Scientist: The target is a protein from Candidatus Kaiserbacteria that contains a type II secretion GspG C-terminal domain, and the binder is a nanobody.

The target sequence, possibly a single domain, is: MLSSIILASLNGARKKGRDARRLSDLKQMQTALELHYSDNKAYPATLLPLVPASMAAVPTDPGSSSYTYISNTTNNNYYCIGATLEGTVPAPADGCDGAVQGGGFVEPTGNYRVGP

The starting nanobody is: QVQLVESGGGPVEAGGSLRLSCAASGRTFGIGIMAWFRQAPGKEREFLSVLYWHDGATSIADSVKGRFTMSRDPAKITVYLQMNGLKPEDTAVYYCAALRYVIITASGSEKFEYDWGQGTQVTVSS

The predicted pose of the binder on its target:
């Protein structure tokens, strides 16, 4: 009984830790994308061009999920990064609405998505 | 989803030329990368060329460099594959692809998820 309660508490803390890392990784990627945009007047088609000029490495998901990315390079104004959070998803869960409205691309996978 | 329709395939004699077209419709405005692949019977799908929509830049696989060129119509969401000097070895189903999104793998590499067309058959007779 006690070890089941302790294991459940540890799993909860580990999920929160992974989600905090995911949120931090998304912010890091957004900053790198804006630096790239400042220099190039476009978001890159993939994330690899951000390395090393705008970030040291592209972060990877700390669990079994993956981060996803797309940009609207036709209009040069939009990107969308997706992540899968294990706990509470902050509002708005889909921060890419402007990128899909009128822009014509589908958001990448994940329950939490951020754009510019 | 984006819908991709290839056309322009068919029979052609060795040494001949064909121009394949791929028209995109549906969710098309955000397409950043389009590509051509081919698949011969019993073989895995082979990458041929990629076009980056932002600047129209292309990259061509070494196996077809000098014979195949990829281009686009800037007024439409349409790409072309110009194939010259065709050989019997070029016989395959040719597929158009459009990037759906990029997956960042656990190793930090990128995996491209594509939407695919139905393919168009190219048959090169000797």

Where is the site?

Colleague: It centres on the target's strand from T68 to N72 and the loops nearby. The nanobody's CDR3 pairs backbone to backbone with target Y67 and Y69, while CDR1 and CDR2 reach the surrounding loops. Numbering is sequential along each chain, with no antibody scheme. All structures and binding outcomes here are computed, and no measured affinity supports them.

Scientist: The first nanobody mutant has G32A in CDR1, with E110D and E113Y in CDR3. How does it fare?

Colleague: It is predicted to weaken binding greatly, so the start remains the running best. E110 hydrogen-bonds to target T46 and the backbone of L47 and L48, which a shorter aspartate may not reach. G32 and E113 have little or no contact. The mutant has no reliable placement, so blame is uncertain.

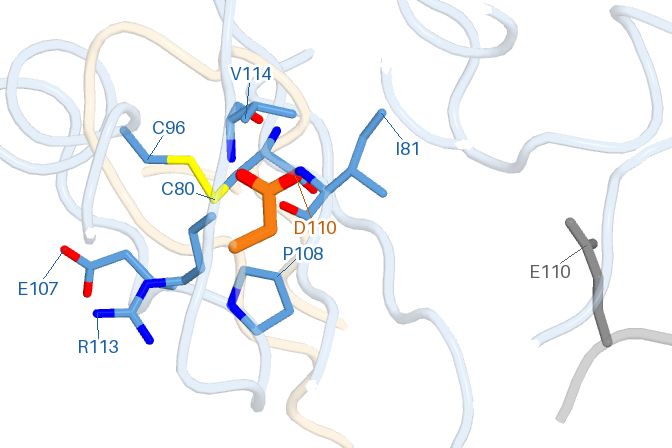
E110D, overlaid on the earlier pose near target E107, P108 and R113, with the old side chain gray, the new orange and target residues blue. Throughout, dashed lines are the polar contacts of just the one model drawn; the text follows the consensus of the predictions, so the two can differ.

Scientist: What about I31T and G32S in CDR1, with H54D in CDR2?

Colleague: The modelled interaction gets stronger, and this becomes the running best. Positions 31 and 32 previously only grazed the target. Now T31's backbone hydrogen-bonds to target T73 and T74, while S32 bonds to the backbones of A45 and S71. Position 54 trades a hydrogen bond to target N76 for contact with T73. Small polar residues plausibly let CDR1 settle closer, though no single substitution can take the credit.

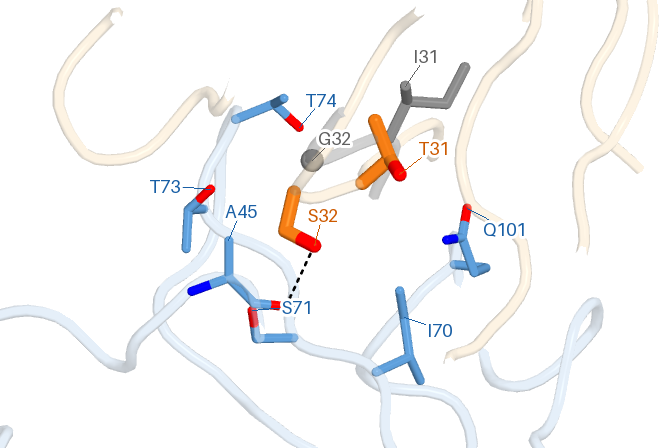
I31T and G32S among target A45, S71, T73 and T74.

Scientist: From there, what do G30L, T31L and S32I do in CDR1?

Colleague: They are predicted to be very harmful and are dropped. No dependable complex emerges. G30 sits near target N72 and T74, and bulky hydrocarbons here may crowd the backbone bonding of T31 and S32, besides removing their hydroxyls.

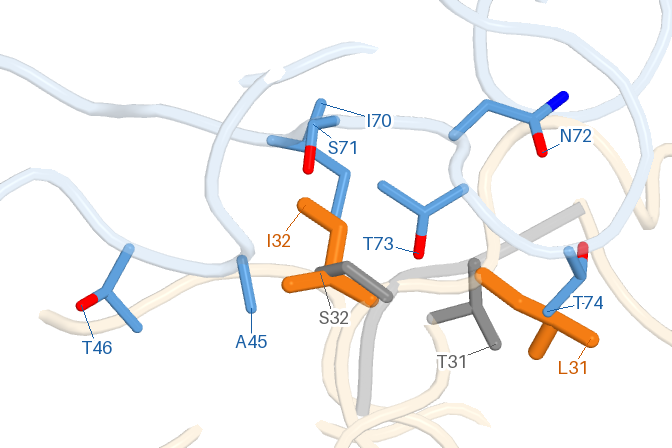
S32I and T31L, overlaid on the earlier pose beside target A45, S71 and T74.

Scientist: And T31I and D54H, with L99P in CDR3?

Colleague: Predicted binding falls sharply, so the running best stands. The mutant's position is uncertain. Two substitutions restore starting residues where T31 and D54 meet target T73. L99 rests against target I70, and proline may distort the loop there.

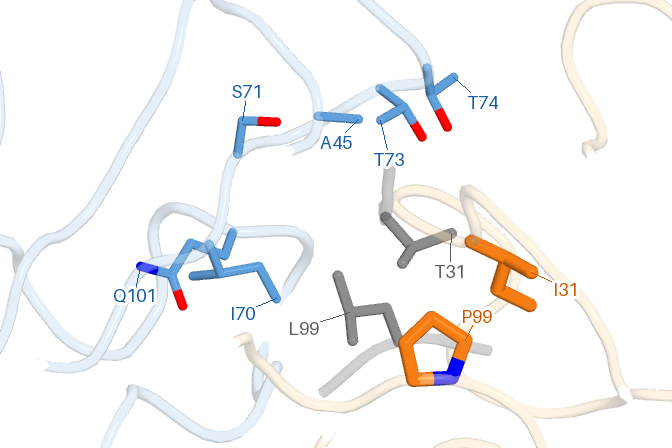
T31I and L99P near target I70, T73 and T74.

Scientist: How about T31S and S32K, with R100Y in CDR3?

Colleague: The modelled interaction gets much weaker, and none is kept. The nanobody shifts, S31 holds no lasting contact, and K32 leans on target T73 instead of bonding to A45 and S71. Y100 only brushes target I70, whereas arginine lay against V106. Lysine may be too long for serine's niche.

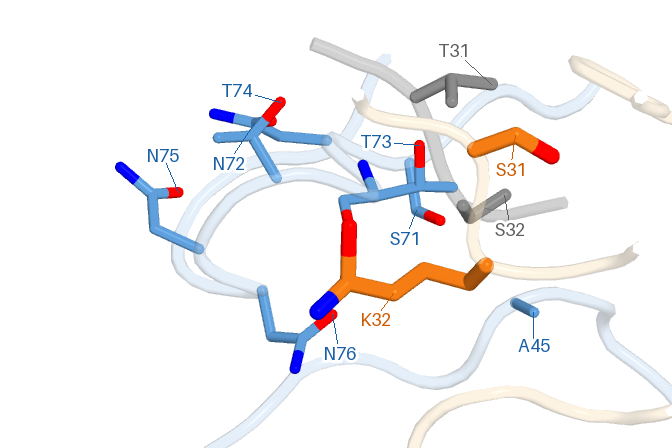
S32K and T31S near target A45, S71, T73 and T74.

Scientist: What happens with W53Y in CDR2, plus V102T and A106N in CDR3?

Colleague: This is predicted to strengthen binding and becomes the running best. Y53 contacts target T73 as well as T74. T102 keeps valine's backbone pairing with target Y69 and adds a side-chain bond to that backbone, as suits a similar shape bearing a hydroxyl. Position 106 still just skims target T60. Elsewhere, D54 settles against target P44 and A45, although T31 loses its pairing with T73, S32 its bond to A45, and L99 its contact with I70. The gain belongs to the combination.

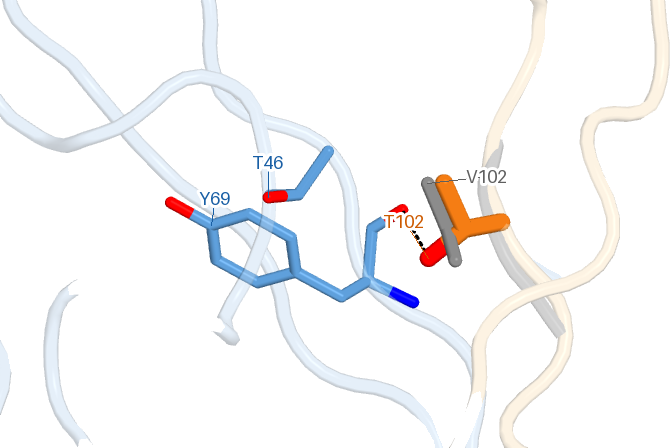
V102T beside target T46 and Y69.

Scientist: On that background, what of T31I, D54H and N106D?

Colleague: They are predicted to be strongly harmful, so the running best is unchanged. I31 loses the hydrogen bonds to target T74, and H54 gives up P44 and A45; both merely graze T73. Position 106 remains peripheral, so the CDR1 and CDR2 losses are the likelier cause.

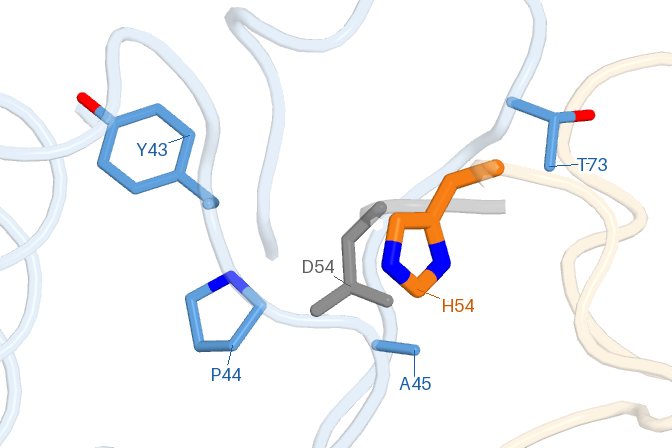
D54H near target Y43, P44, A45 and T73.

Scientist: Take G30S in CDR1, with I103Y and E110L in CDR3.

Colleague: A large drop in binding is predicted, with no trustworthy arrangement, and the mutant is set aside. G30 and I103 touch the target only lightly. Leucine cannot reproduce E110's hydrogen bond to the backbone of target L47, which is one plausible cost.

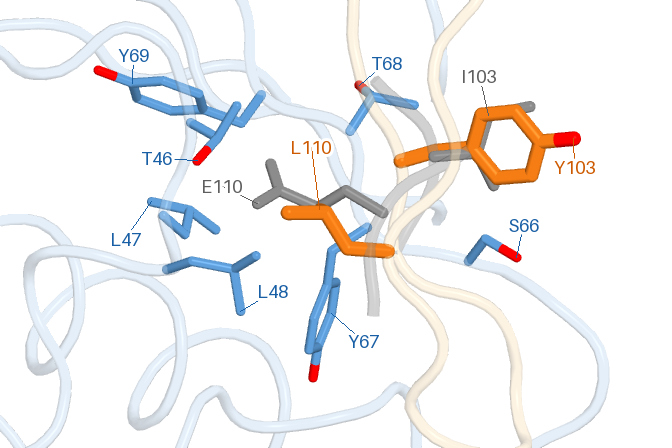
E110L and I103Y near target T46, L47, Y67 and T68.

Scientist: What about Y53W in CDR2, with R100G and I104V in CDR3?

Colleague: The modelled interaction weakens greatly, and the running best stays. The mutant cannot be placed with confidence. I104 nestles against target L47, V58 and Y67, a hydrophobic patch that valine may fill less well. Glycine could loosen CDR3, while tryptophan was already accommodated at 53 in earlier designs.

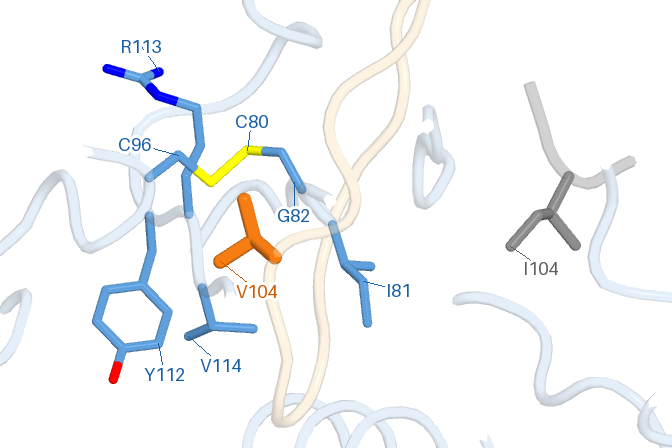
I104V, overlaid on the earlier pose near target I81, Y112 and V114.

Scientist: And G30S with the CDR3 substitutions R100L and I103P?

Colleague: These are predicted to be very harmful and are discarded. No convincing complex forms, and the light contacts of the original residues don't explain why. Proline might disturb the backbone between T102 and I104, which pair with target Y69 and Y67.

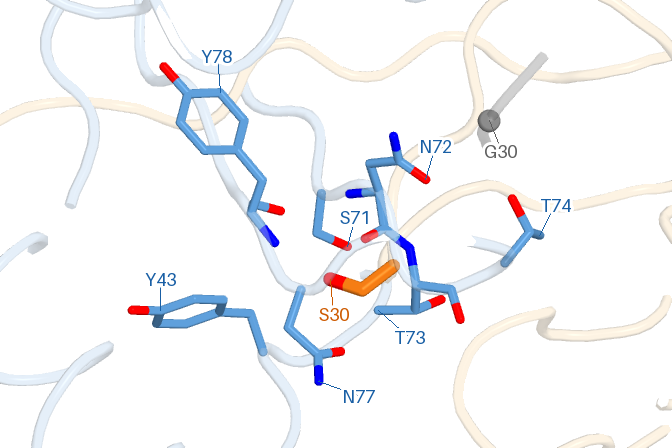
G30S, overlaid on the earlier pose near target N72, T73 and T74.

Scientist: How do G30I, R100E and N106K compare?

Colleague: They are predicted to weaken binding substantially, so they aren't kept. K106 gains hydrogen bonds to the backbone of target D61 and G63, and E100 meets V106. However, the nanobody shifts, breaking the bonds from F29 to target N75 and from T31 to T74. I30 makes only glancing contact, and its bulk may displace CDR1.

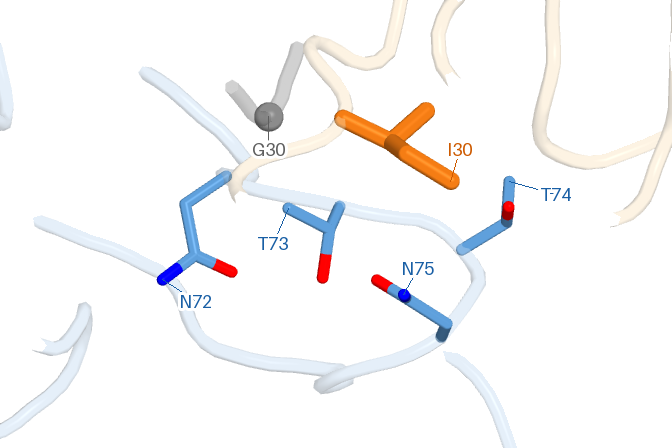
G30I beside target N72, T73, T74 and N75.

Scientist: What about T31Y and I33F in CDR1, with R100I?

Colleague: The modelled interaction is far weaker, leaving the running best in place. Y31 loses the bonds to target T74, F33 lacks isoleucine's close fit against A45, and D54 loses its bond to A45. New contacts, including I100 against target V106, don't compensate. The rings may be too large for this snug region.

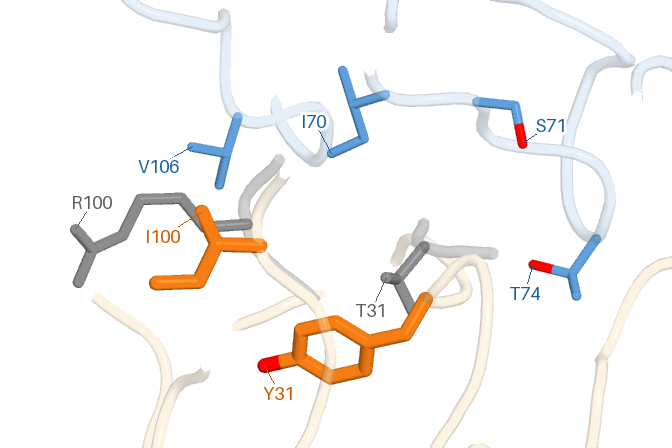
T31Y and R100I near target I70, T74 and V106.

Scientist: Suppose there is one in each CDR: S32G, Y53Q and F112V?

Colleague: Predicted binding weakens markedly, with no reliable docking, and none carries forward. Glycine removes the hydroxyl that bonds to the backbone of target S71. The others remove aromatic rings, Y53's against target T73 and T74 and F112's against T46, probably reducing the contact surface.

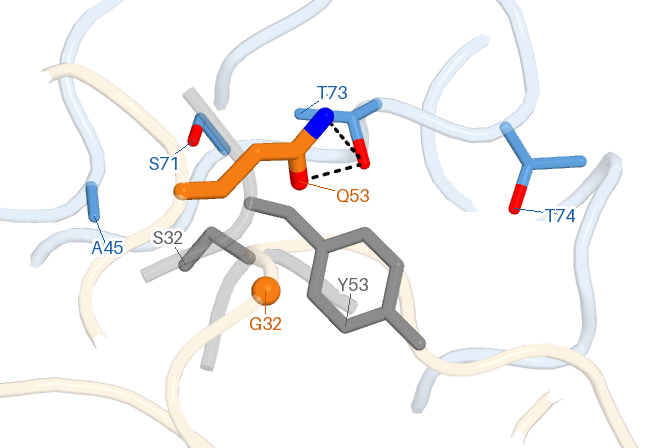
S32G and Y53Q near target A45, S71, T73 and T74.

Scientist: And I33A, D54H and T102V, again spanning the CDRs?

Colleague: The set is predicted to be very harmful, so the running best holds. A33 no longer reaches target A45, and H54 moves from P44 and A45 to A42. V102 keeps its backbone pairing with target Y69 and touches T46, but lacks the hydroxyl bond. E110 gains bonds to target T46 and L48, apparently too little to offset losing the hold around A45.

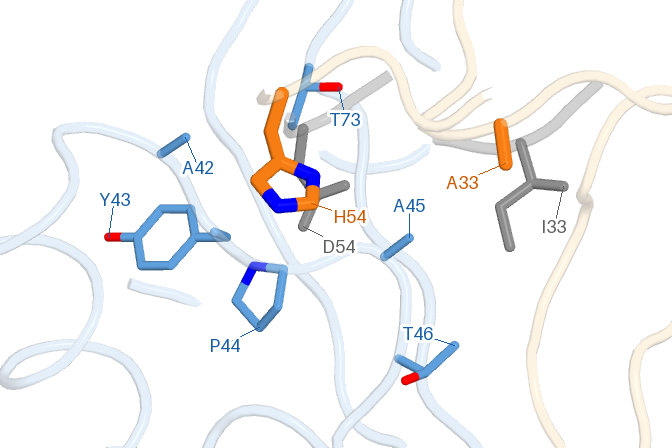
D54H and I33A near target A42, P44 and A45.

Scientist: What do S32A, R100G and E110D give?

Colleague: They give a much weaker modelled interaction with no credible placement, and are dropped. Alanine cannot make S32's side-chain bond to target S71, and aspartate may fall short of L47's backbone despite keeping the charge. R100 has little contact to lose, though it may support the loop.

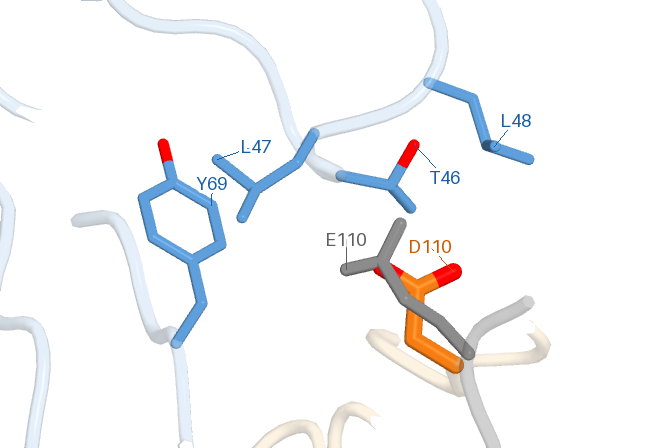
E110D beside target T46, L47, L48 and Y69.

Scientist: How about F29Y in CDR1, D54Y in CDR2 and I104D in CDR3?

Colleague: Binding is predicted to weaken greatly, so nothing is adopted. The mutant's position is unresolved. I104D puts a charge where isoleucine meets target L47, V58 and Y67, which is probably costly. Tyrosine may crowd D54's spot by target A45. F29 bonds to target N75 through its backbone, so that substitution is harder to interpret.

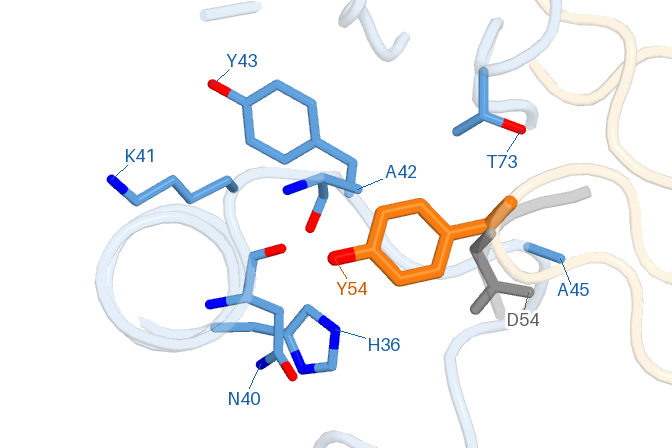
D54Y, overlaid on the earlier pose near target A42, Y43 and A45.

Scientist: What about S32L, with Y52K in CDR2 and Y101F in CDR3?

Colleague: The combination is predicted to be strongly harmful and isn't kept. No dependable complex appears. Leucine may crowd S32's place by target A45 and S71, while lysine adds charge where Y52 skims A45 and T46. Phenylalanine retains the ring that Y101 lays against target T68, I70, P108 and T109.

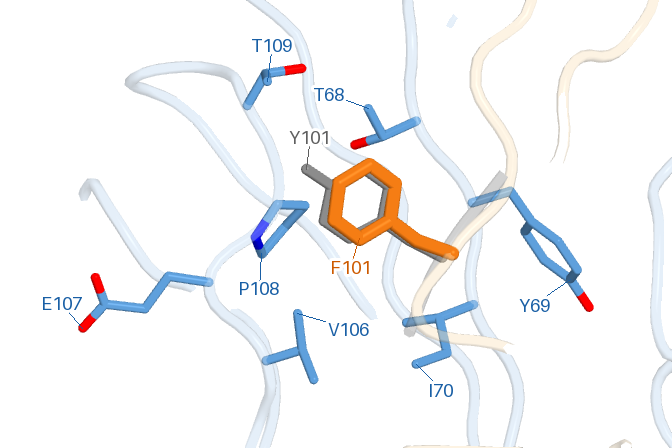
Y101F among target T68, I70, P108 and T109.

Scientist: And Y101F with S32R and Y52R?

Colleague: The modelled interaction again gets far weaker, with an uncertain placement, and the running best stands. Long, charged arginines may fit poorly beside target A45. Since Y101F only appears alongside changes at 32 and 52, the value of its hydroxyl remains unknown.

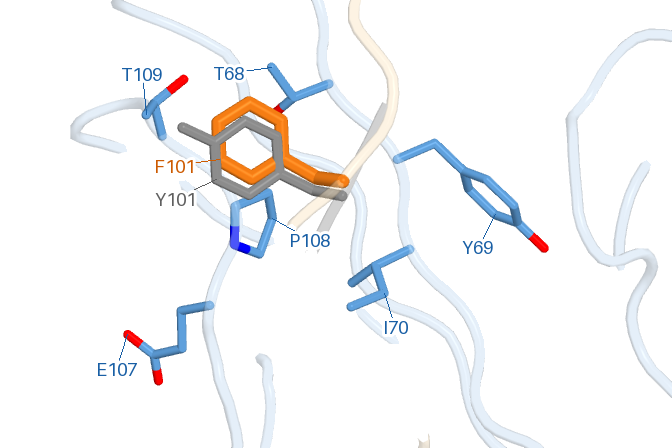
Y101F beside target T68, Y69, I70 and P108.

Scientist: Which design is best overall?

Colleague: The one carrying I31T, G32S, W53Y, H54D, V102T and A106N. It is predicted to bind far more strongly than the start, with moderate confidence in its interface.

Its sequence is: QVQLVESGGGPVEAGGSLRLSCAASGRTFGTSIMAWFRQAPGKEREFLSVLYYDDGATSIADSVKGRFTMSRDPAKITVYLQMNGLKPEDTAVYYCAALRYTIITNSGSEKFEYDWGQGTQVTVSS

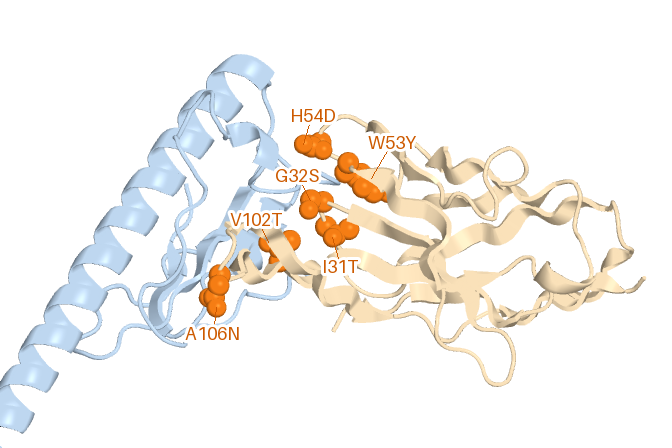
The whole final complex, with the target pale blue, the nanobody pale orange and side chains that differ from the start as orange spheres.

Scientist: So what does this target want from a binder?

Colleague: The predictions favor backbone pairing supported by compact polar side chains. In CDR3, that means T102 bonding to target Y69, and hydrophobic I104 pairing with Y67 while contacting L47 and V58. Aromatic Y101 covers target T68, I70, P108 and T109, F112 meets T46, and E110 has the length to bond to L47's backbone.

In CDR1 and CDR2, they favor T31 by target T74, S32 by S71, I33 and D54 against A45, and aromatic Y53 over T73 and T74. They disfavor bulk at nanobody positions 30 to 32, larger residues at 54, proline in CDR3, charge at 104, and a shorter or nonpolar residue at 110. Every mutant changes several positions at once, so these single-residue preferences remain inferences.